User: The target is tRNA-splicing endonuclease (endA) from Methanosarcina mazei.

Target sequence: MNLLKTQLKGDRVLAGKEAVAELYKTGYFGRPKDDGLELSLVEAAYLQSRGKLDIELEGKLLGFRAFFEQASLRQQNFELKYIVYKDLKERGYYVQPSAADFRVYPRGSHPGKSAAKIFVHVLSERQPLSVKLLQESVASAENVHKQFILAVVDEESDLTFYEIKSASPKGEMPEPFPAVKADATFLEDRVIAWDAEASGALYSRGFYGKMLDPERLQLSLVESLYLFSRGVIVVRDRKGKIFSFDEFVEKASEIEGSFLRKYSAYKALRDSGHVVKTGFKFGTHFRVYRKVESIEKIPHSEYLVNVIPEDYEFRLPVMSGAVRLANSVRKRMLFAVEKGEEVEYLDIGRVKM

Starting minibinder: SPEVQEEIQKLLKEIQDLAKRAQEMGDPRAARLVQFLARGIKLLLERLLETGDELLLELAKQWIKRLEQRVKQLEQQAEEG

Here is the predicted structure of the unmutated complex.
């Protein structure tokens, strides 16, 4: 048998100069060195499984099982990385392993033709995903003009790929504060605006709330605080006393979990020219419209939005469910990350590799 | 109006001073709350400049007074802790 002989050393597999011609020049496996070819553990396992090389450790030939067990001890998440590497190779991609995970060439390209354009990070469905680390990873990829893809391995070793991008959604609504002032009352868990003319203008021109009857407008708490903060409505308690911001926020927070965080995203989306409505029917905080011209003919919303704190950890099955639902109704799924008074957006979508 | 503009600048200074007092307490949650409330009042004053609606001036004065009471309460709690 005329297989390439290689040596397992640390977290690498070393081959002689002949491997450069047989593996690197033909398939772009490994990294050429002055005295041969250096293979990552996933590349070596893949090539061994295809009968392309033999691997020795301290003079002993390792079968696939023995090598796989050695690689597992030498590299964190080796099993997950191997599953993803093998899948991408079988799909026809050129893949360069790195310390971070994989750099992948788009279809129709390879290392001799262009730079890798895709960064792939590997996780198990059981592992938490820090939003902070995710934002850092996405930013690093975007700073060098690379696409960021998360490869999630489920318990049956099936793969799901997500593209994750920073987003800056912009709406097309003009500044929609009608020149009106409405007297409103905080009742139970919502706010009622009483003035028929102002209520009609807020509803039909600003697309706030829902008409309770032809004369009265029912507002959500985030809608109410937004309008209240701009002096468009005056909000009173049942005794007629005008709320302060502090009092409103305090009462709203007792009623609605994460009220201030949800409000920060509501305000950011409205300020950037969107119409923003509850996403309850979709299991999200908001559904968001780029433009609405008429209450009589409301278009489909473009985004579903969930608001999360900056220290959030995704549970991947939950993230997957939200993304799948958004895709099934032809919307983009945005996660609005609250950072103090600022909001940053992640656009997460399922992609096929 | 020049008199309204002068009063708005005076109120903005008061808001800035209250936000600074909140930061000096060394409690990030209190500072963030006060900054959020102060920004809300600032936006109200900006709307006043755009519209001339005198109710907004009265609301801003009421909200600043409430904010000052809140800052004093937070300062007292910080001294006790």
């Amino acid at each position: 048998m005329n297989l390439l002989k290689t040596q397992l050393k640390g977290d690498r597999v070393l081959a002689g100069k002949e491997a450069v011609a047989e593996l690197y020049k033909t398939g772009y496996f490994g990294r050429p060195k002055d005295d041969g070819l250096e293979l990552s553990l996933v590349e070596a396992a893949y090539l061994q499984s295809r009968g392309k090389l033999d691997i020795e450790l301290e003079g002993k030939l390792l079968g696939f099982r023995a090598f796989f067990e050695q690689a597992s001890l030498r590299q964190q998440n080796f099993e997950l990385k191997y599953i993803v590497y093998k899948d991408l190779k079988e799909r026809g991609y050129y893949v360069q392993p790195s310390a971070a995970d994989f750099r992948v060439y788009p279809r129709g390209s390879h290392p001799g033709k262009s730079a890798a354009k895709i960064f792939v990070h590997v996780l198990s469905e059981r592992q938490p995903l820090s939003v902070k680390l995710l934002q850092e990873s996405v930013a690093s990829a975007e700073n060098v003009h690379k696409q960021f893809i998360l490869a999630v391995v489920d318990e049956e070793s099936d793969l799901t790929f997500y593209e994750i991008k920073s987003a800056s959604p912009k709406g097309e609504m003009p500044e929609p504060f009608p020149a009106v002032k409405a007297d409103a009352t905080f009742l139970e868990d919502r706010v009622i605006a009483w003035d028929a003319e102002a209520s009609g203008a807020l509803y039909s021109r600003g697309f706030y709330g829902k008409m309770l009857d032809p004369e009265r407008l029912q507002l959500s708490l985030v809608e109410s605080l937004y309008l209240f903060s701009r002096g468009v409505i005056v909000v009173r308690d049942r005794k007629g006393k005008i709320f302060s911001f502090d009092e409103f926020v305090e009462k709203a927070s007792e009623i609605e979990g994460s009220f201030l965080r949800k409000y920060s995203a509501y305000k950011a989306l409205r300020d950037s020219g969107h119409v923003v409505k509850t996403g309850f029917k979709f299991g999200t905080h908001f559904r968001v419209y780029r433009k609405v011209e008429s209450i009589e003919k409301i278009p489909h919303s473009e985004y579903l939005v969930n608001v999360i704190p900056e220290d959030y950890e995704f549970r991947l099955p939950v993230m997957s469910g939200a993304v799948r639902l958004a895709n099934s109704v032809r919307k983009r799924m945005l996660f609005a990350v609250e950072k103090g008074e600022e909001v940053e957006y992640l656009d997460i979508g399922r992609v096929k590799m | 109006s020049p008199e309204v503009q002068e009063e708005i600048q005076k109120l903005l200074k008061e808001i800035q001073d209250l936000a600074k007092r909140a930061q000096e307490m060394g409690d990030p949650r209190a500072a963030r709350l006060v900054q959020f409330l102060a920004r809300g009042i600032k936006l109200l004053l900006e709307r006043l400049l755009e519209t001339g609606d005198e109710l907004l001036l009265e609301l801003a004065k009421q909200w600043i007074k409430r904010l000052e009471q809140r800052v004093k309460q937070l300062e007292q709690q910080a001294e006790e802790g």

All structures and binding outcomes discussed here are computed predictions, not measurements.

What is the predicted effect of Phe36→Ile/Asp53→Tyr/Leu55→Gln on binding?

Advisor: Neutral: the mutant fares as poorly as the start. The edits trim an aromatic in the binder's second helix, replace a loop charge with a ring and make a third-helix position polar. Neither design docks convincingly, so there are no contacts to compare. The start remains the incumbent, the design on which further edits are made.

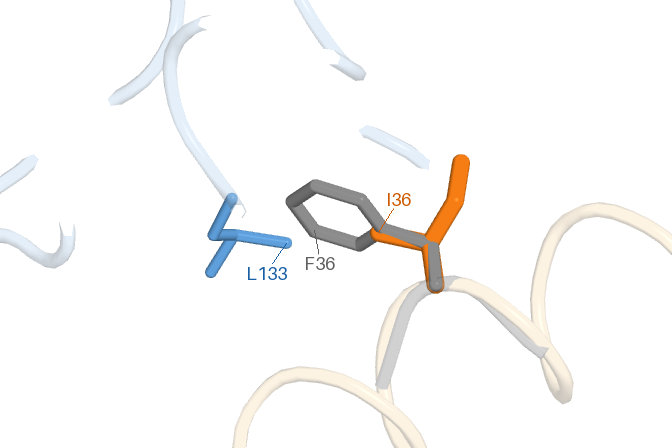
Phe36→Ile near target Leu133, with the old binder laid onto the new pose, the old side chain gray, the new one orange and the target residue blue. The close-ups each come from a single predicted structure, whose polar contacts are dashed; a bond that most other predictions lack is treated as absent in the text.

User: Is Gly40→Ile/Leu43→Tyr expected to enhance or reduce affinity?

Advisor: It is expected to do neither. Both edits add bulk to the second helix, but the binder still finds no reliable placement, and the start is kept.

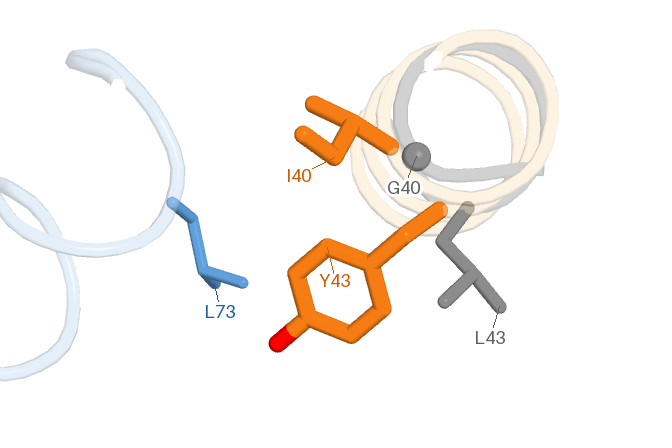
Gly40→Ile/Leu43→Tyr near target Leu73, with the old binder laid onto the new pose.

User: Does Gly40→Asn/Leu43→Trp/Leu44→Phe/Trp63→Met make the binder stick better?

Advisor: Yes, predicted binding improves greatly, and a defined interface appears. On the binder's second helix, Asn40 hydrogen-bonds to target Ser229 and Tyr263 and rests against Phe245. Binder Trp43 lies against target Tyr263 and Lys267. Binder Phe44 meets target Ser229, Gly231 and Phe245, and forms a backbone-to-backbone hydrogen bond with that serine. From the third helix, Met63 touches target Ser244 and Phe245.

Surrounding the hydrophobic ring of target Phe245 plausibly anchors the binder, though no single edit can take the credit. This mutant becomes the incumbent.

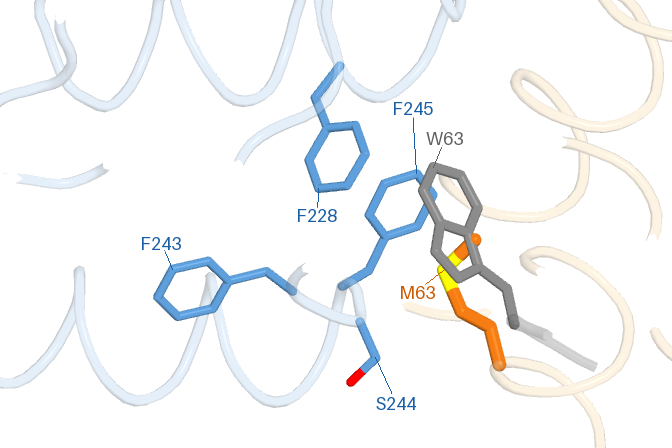
Trp63→Met beside target Phe228, Phe243, Ser244 and Phe245.

User: What is the predicted effect of Arg47→Gln?

Advisor: Strongly negative. Arg47, on the binder's second helix, lies along target Arg230 and hydrogen-bonds to its backbone. With glutamine, the binder no longer has a dependable pose. The shorter, neutral side chain may lack the reach this position needs. Arg47 stays.

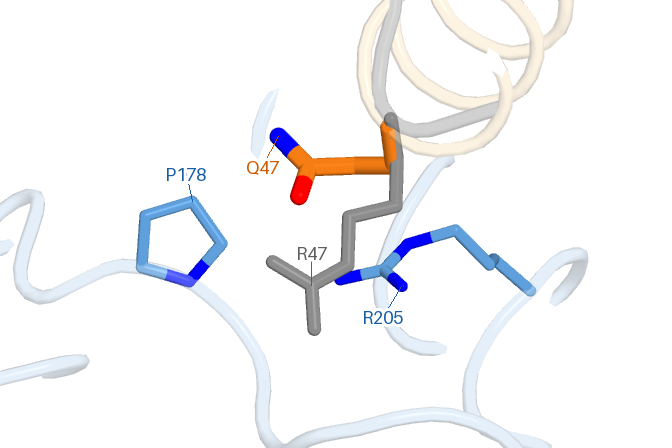
Arg47→Gln near target Pro178 and Arg205, with the old binder laid onto the new pose.

User: Should Val4→Ile/Asn40→Ile raise or lower affinity?

Advisor: It is expected to lower it sharply. Val4, in the binder's first helix, makes no lasting contact, whereas Asn40 makes hydrogen bonds to target Ser229 and Tyr263 that an isoleucine side chain cannot. The mutant's placement becomes uncertain. Position 40 is the likelier cause in this background, but the edits are not separated. Neither is kept.

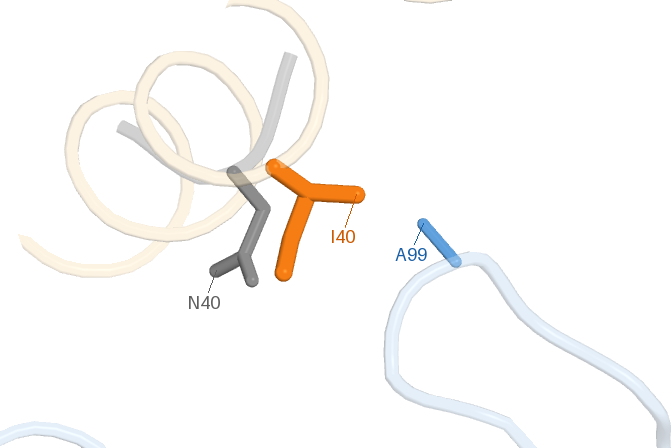
Asn40→Ile near target Ala99, with the old binder laid onto the new pose.

User: Does Val4→Ile/Met63→Phe help the binder hold on?

Advisor: No, predicted binding is much worse. Binder position 4 still has no steady partner. Phe63 keeps methionine's contacts with target Ser244 and Phe245 and adds Phe228 and Ile242, while binder Arg47 gains hydrogen bonds to the backbone of target Phe177 and Pro178.

However, binder Asn40 loses its hydrogen bonds to target Ser229 and Tyr263, and binder Phe44 stops packing against that serine. The rigid ring may shift the binder enough to leave the polar asparagine unsatisfied. The incumbent stands.

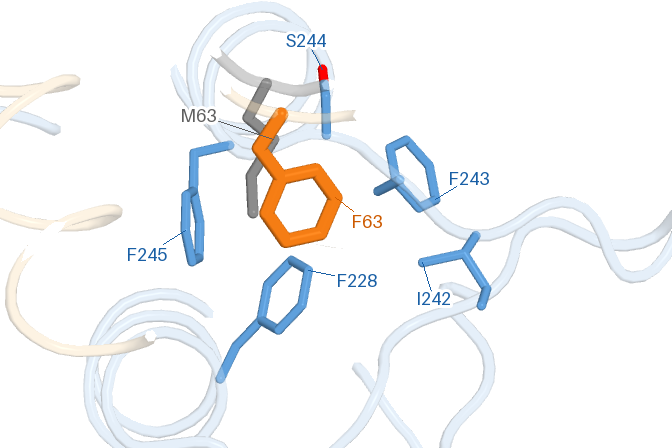
Met63→Phe among target Phe228, Ile242, Phe243, Ser244 and Phe245.

User: In brief, how does Gln35→Arg/Trp43→Glu affect predicted binding?

Advisor: Very positively. Both edits sit on the second helix. Where tryptophan leaned on target Tyr263 and Lys267, Glu43 forms salt bridges with target Arg230 and Lys267. An acid seems to suit this basic patch, even with target Asp271 nearby. Binder Arg35 only grazes target Glu341, where glutamine had no steady contact, and binder Asp53 and Leu56 now reach target Lys181.

The contacts point to Glu43, although its effect is not isolated. Both edits enter the incumbent.

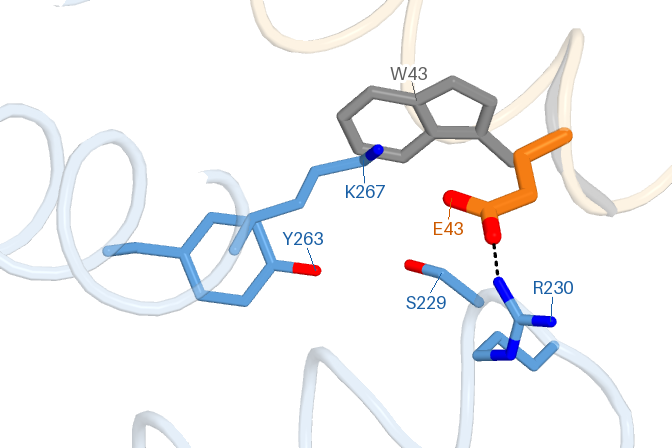
Trp43→Glu beside target Ser229, Arg230, Tyr263 and Lys267.

User: Is Arg29→Leu expected to be affinity-enhancing or affinity-reducing?

Advisor: It is expected to be reducing. Neither residue at this second-helix position steadily touches the target, so local contacts do not explain the result. Elsewhere, binder Arg39 gains a salt bridge with target Glu341, but binder Glu43 loses its bridge to target Arg230, and binder Asn40 its hydrogen bond to target Ser229. Arg29 is retained.

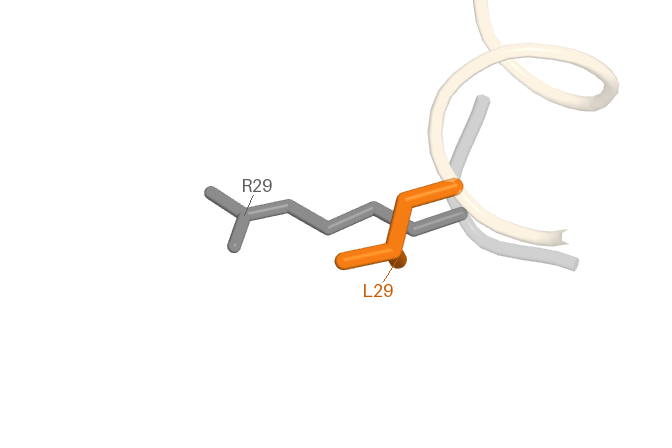
Arg29→Leu, with no target residue close enough to be drawn.

User: Does Arg47→Lys/Leu55→Phe tighten binding?

Advisor: No, predicted binding stays roughly where it was. Like arginine, binder Lys47 lies against target Arg230 despite their shared charge, suggesting that another long, flexible, basic residue can serve. On the third helix, Leu55 only brushes target Lys181, while Phe55 settles on target Ile242. Binder Met63 replaces Leu59 against target Phe228, and binder Arg70 loses its salt bridge with target Asp246. Gains and losses may cancel, and neither edit is carried forward.

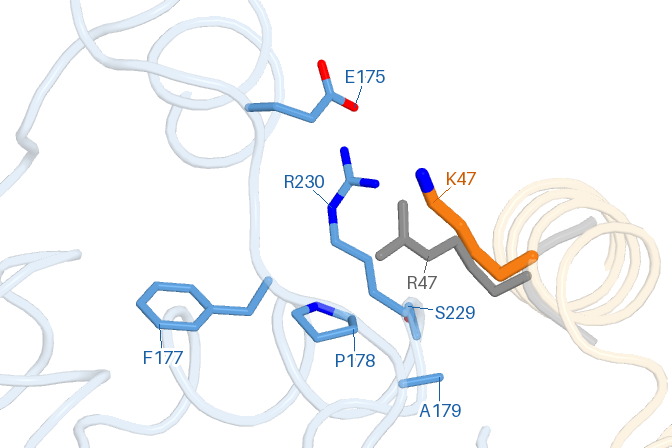
Arg47→Lys near target Phe177, Pro178, Ala179 and Arg230.

User: What is the predicted effect of Asn40→Ile/Glu50→Gln/Met63→Phe?

Advisor: Neutral. Binder Ile40 trades the hydrogen bond to target Ser229 for packing against that serine and Leu225, still touching Phe245. Binder Phe63 adds target Phe228, and second-helix position 50 has no steady contact either way. Binder Arg39 and Arg70 gain salt bridges, while Asp53 and Leu56 stop packing against target Lys181.

Ile40 and Phe63 each appeared in a much poorer mutant earlier, so context matters. Perhaps the ring is tolerated once position 40 needs no hydrogen bonds, or Glu43 steadies the pose. Those mutants also carried Val4→Ile. The incumbent is unchanged.

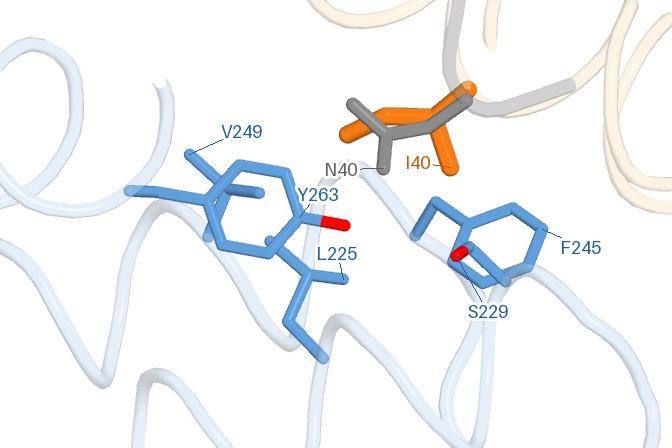
Asn40→Ile among target Leu225, Ser229, Phe245, Val249 and Tyr263.

User: Would Arg47→Trp strengthen or weaken affinity?

Advisor: It is expected to weaken it. Tryptophan keeps the contact with target Arg230, hydrogen-bonds to its backbone and adds target Pro178 and Ala179. Yet binder Asn40 loses its hydrogen bond to target Ser229, and binder Asp53 and Leu56 lose their packing against target Lys181. The bulky ring may disturb neighboring contacts by more than removing a charge repulsion repays. Arg47 stays.

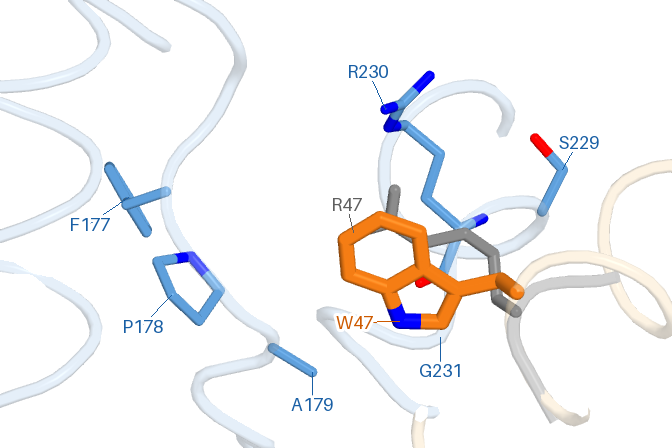
Arg47→Trp beside target Phe177, Pro178, Ala179 and Arg230.

User: Does Asn40→Leu make the binder stick better?

Advisor: Yes, it improves predicted binding. Leucine gives up the hydrogen bond to target Ser229, keeps Phe245 and adds packing against Leu225 and Tyr263. Binder Arg39 also gains a salt bridge with target Glu341.

This single edit suggests that, in the present background, the largely hydrophobic pocket prefers a nonpolar side chain. Leucine may fit better than isoleucine, which branches nearer the backbone, but isoleucine only appears alongside other edits. Leu40 joins the incumbent.

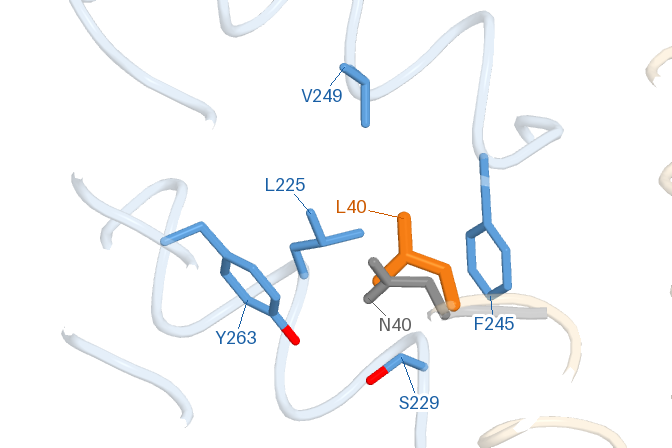
Asn40→Leu among target Leu225, Ser229, Phe245, Val249 and Tyr263.

User: What is the modelled effect of Arg35→Tyr on binding?

Advisor: Neutral. Arginine only skims target Glu341, whereas tyrosine rests on it and donates a hydrogen bond. Meanwhile, binder Arg39 swaps its salt bridge with that glutamate for a hydrogen bond to its backbone, binder Arg47 loses its hydrogen bond to target Phe177, and binder Arg70 its bridge to target Asp246. This looks like an even exchange of polar contacts, and Arg35 remains.

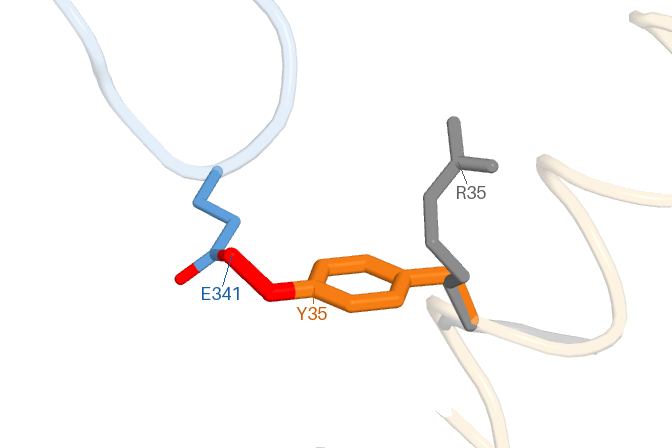
Arg35→Tyr beside target Glu341.

User: Is Phe36→Met expected to enhance or reduce affinity?

Advisor: It is expected to reduce it. Phe36, on the binder's second helix, spans target Leu225, Val249, Leu260 and Tyr263, while methionine keeps only Leu260. Binder Arg32 also loses contact with that leucine, and binder Arg39 its salt bridge with target Glu341. A broad ring probably covers this hydrophobic patch better than a slender chain. Phe36 is kept.

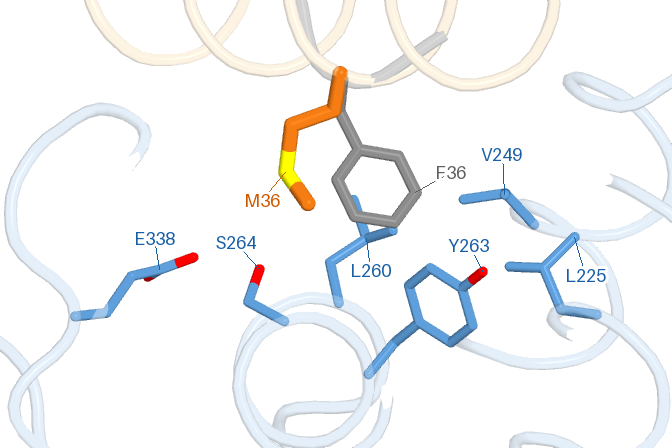
Phe36→Met among target Leu225, Val249, Leu260 and Tyr263.

User: Which design is best overall, and what does this target want?

Advisor: The best carries Gln35→Arg/Gly40→Leu/Leu43→Glu/Leu44→Phe/Trp63→Met. It has a confidently modelled interface and is predicted to bind far better than the start.

Final sequence: SPEVQEEIQKLLKEIQDLAKRAQEMGDPRAARLVRFLARLIKEFLERLLETGDELLLELAKQMIKRLEQRVKQLEQQAEEG

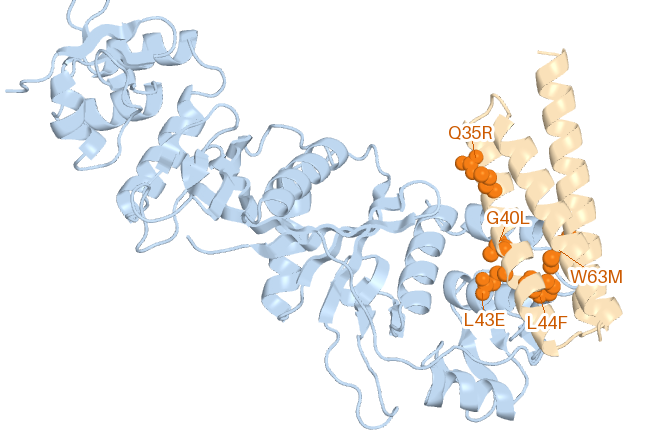
The whole final complex, with the target pale blue, the binder pale orange and side chains that differ from the start as orange spheres.

The predictions favor a hydrophobic center built from the binder's second and third helices. Aromatic Phe36 covers the patch around target Val249 and Leu260, while binder Leu37, Leu40, Ile41, Phe44 and flexible Met63 enclose target Phe245.

Around it, they favor complementary charges: binder Glu43 and Asp53 face target Arg230 and Lys181, binder Arg32 and Arg39 face target Glu338 and Glu341, and binder Arg66 and Arg70 meet the acidic patch at target Asp246. Binder position 47 does best with a long, basic side chain.

In the binder, they disfavor methionine at 36, glutamine or tryptophan at 47, leucine at 29, and possibly phenylalanine at 63 while 40 is asparagine. Extra contacts from a bigger side chain bring no predicted gain here when neighboring contacts are lost in return.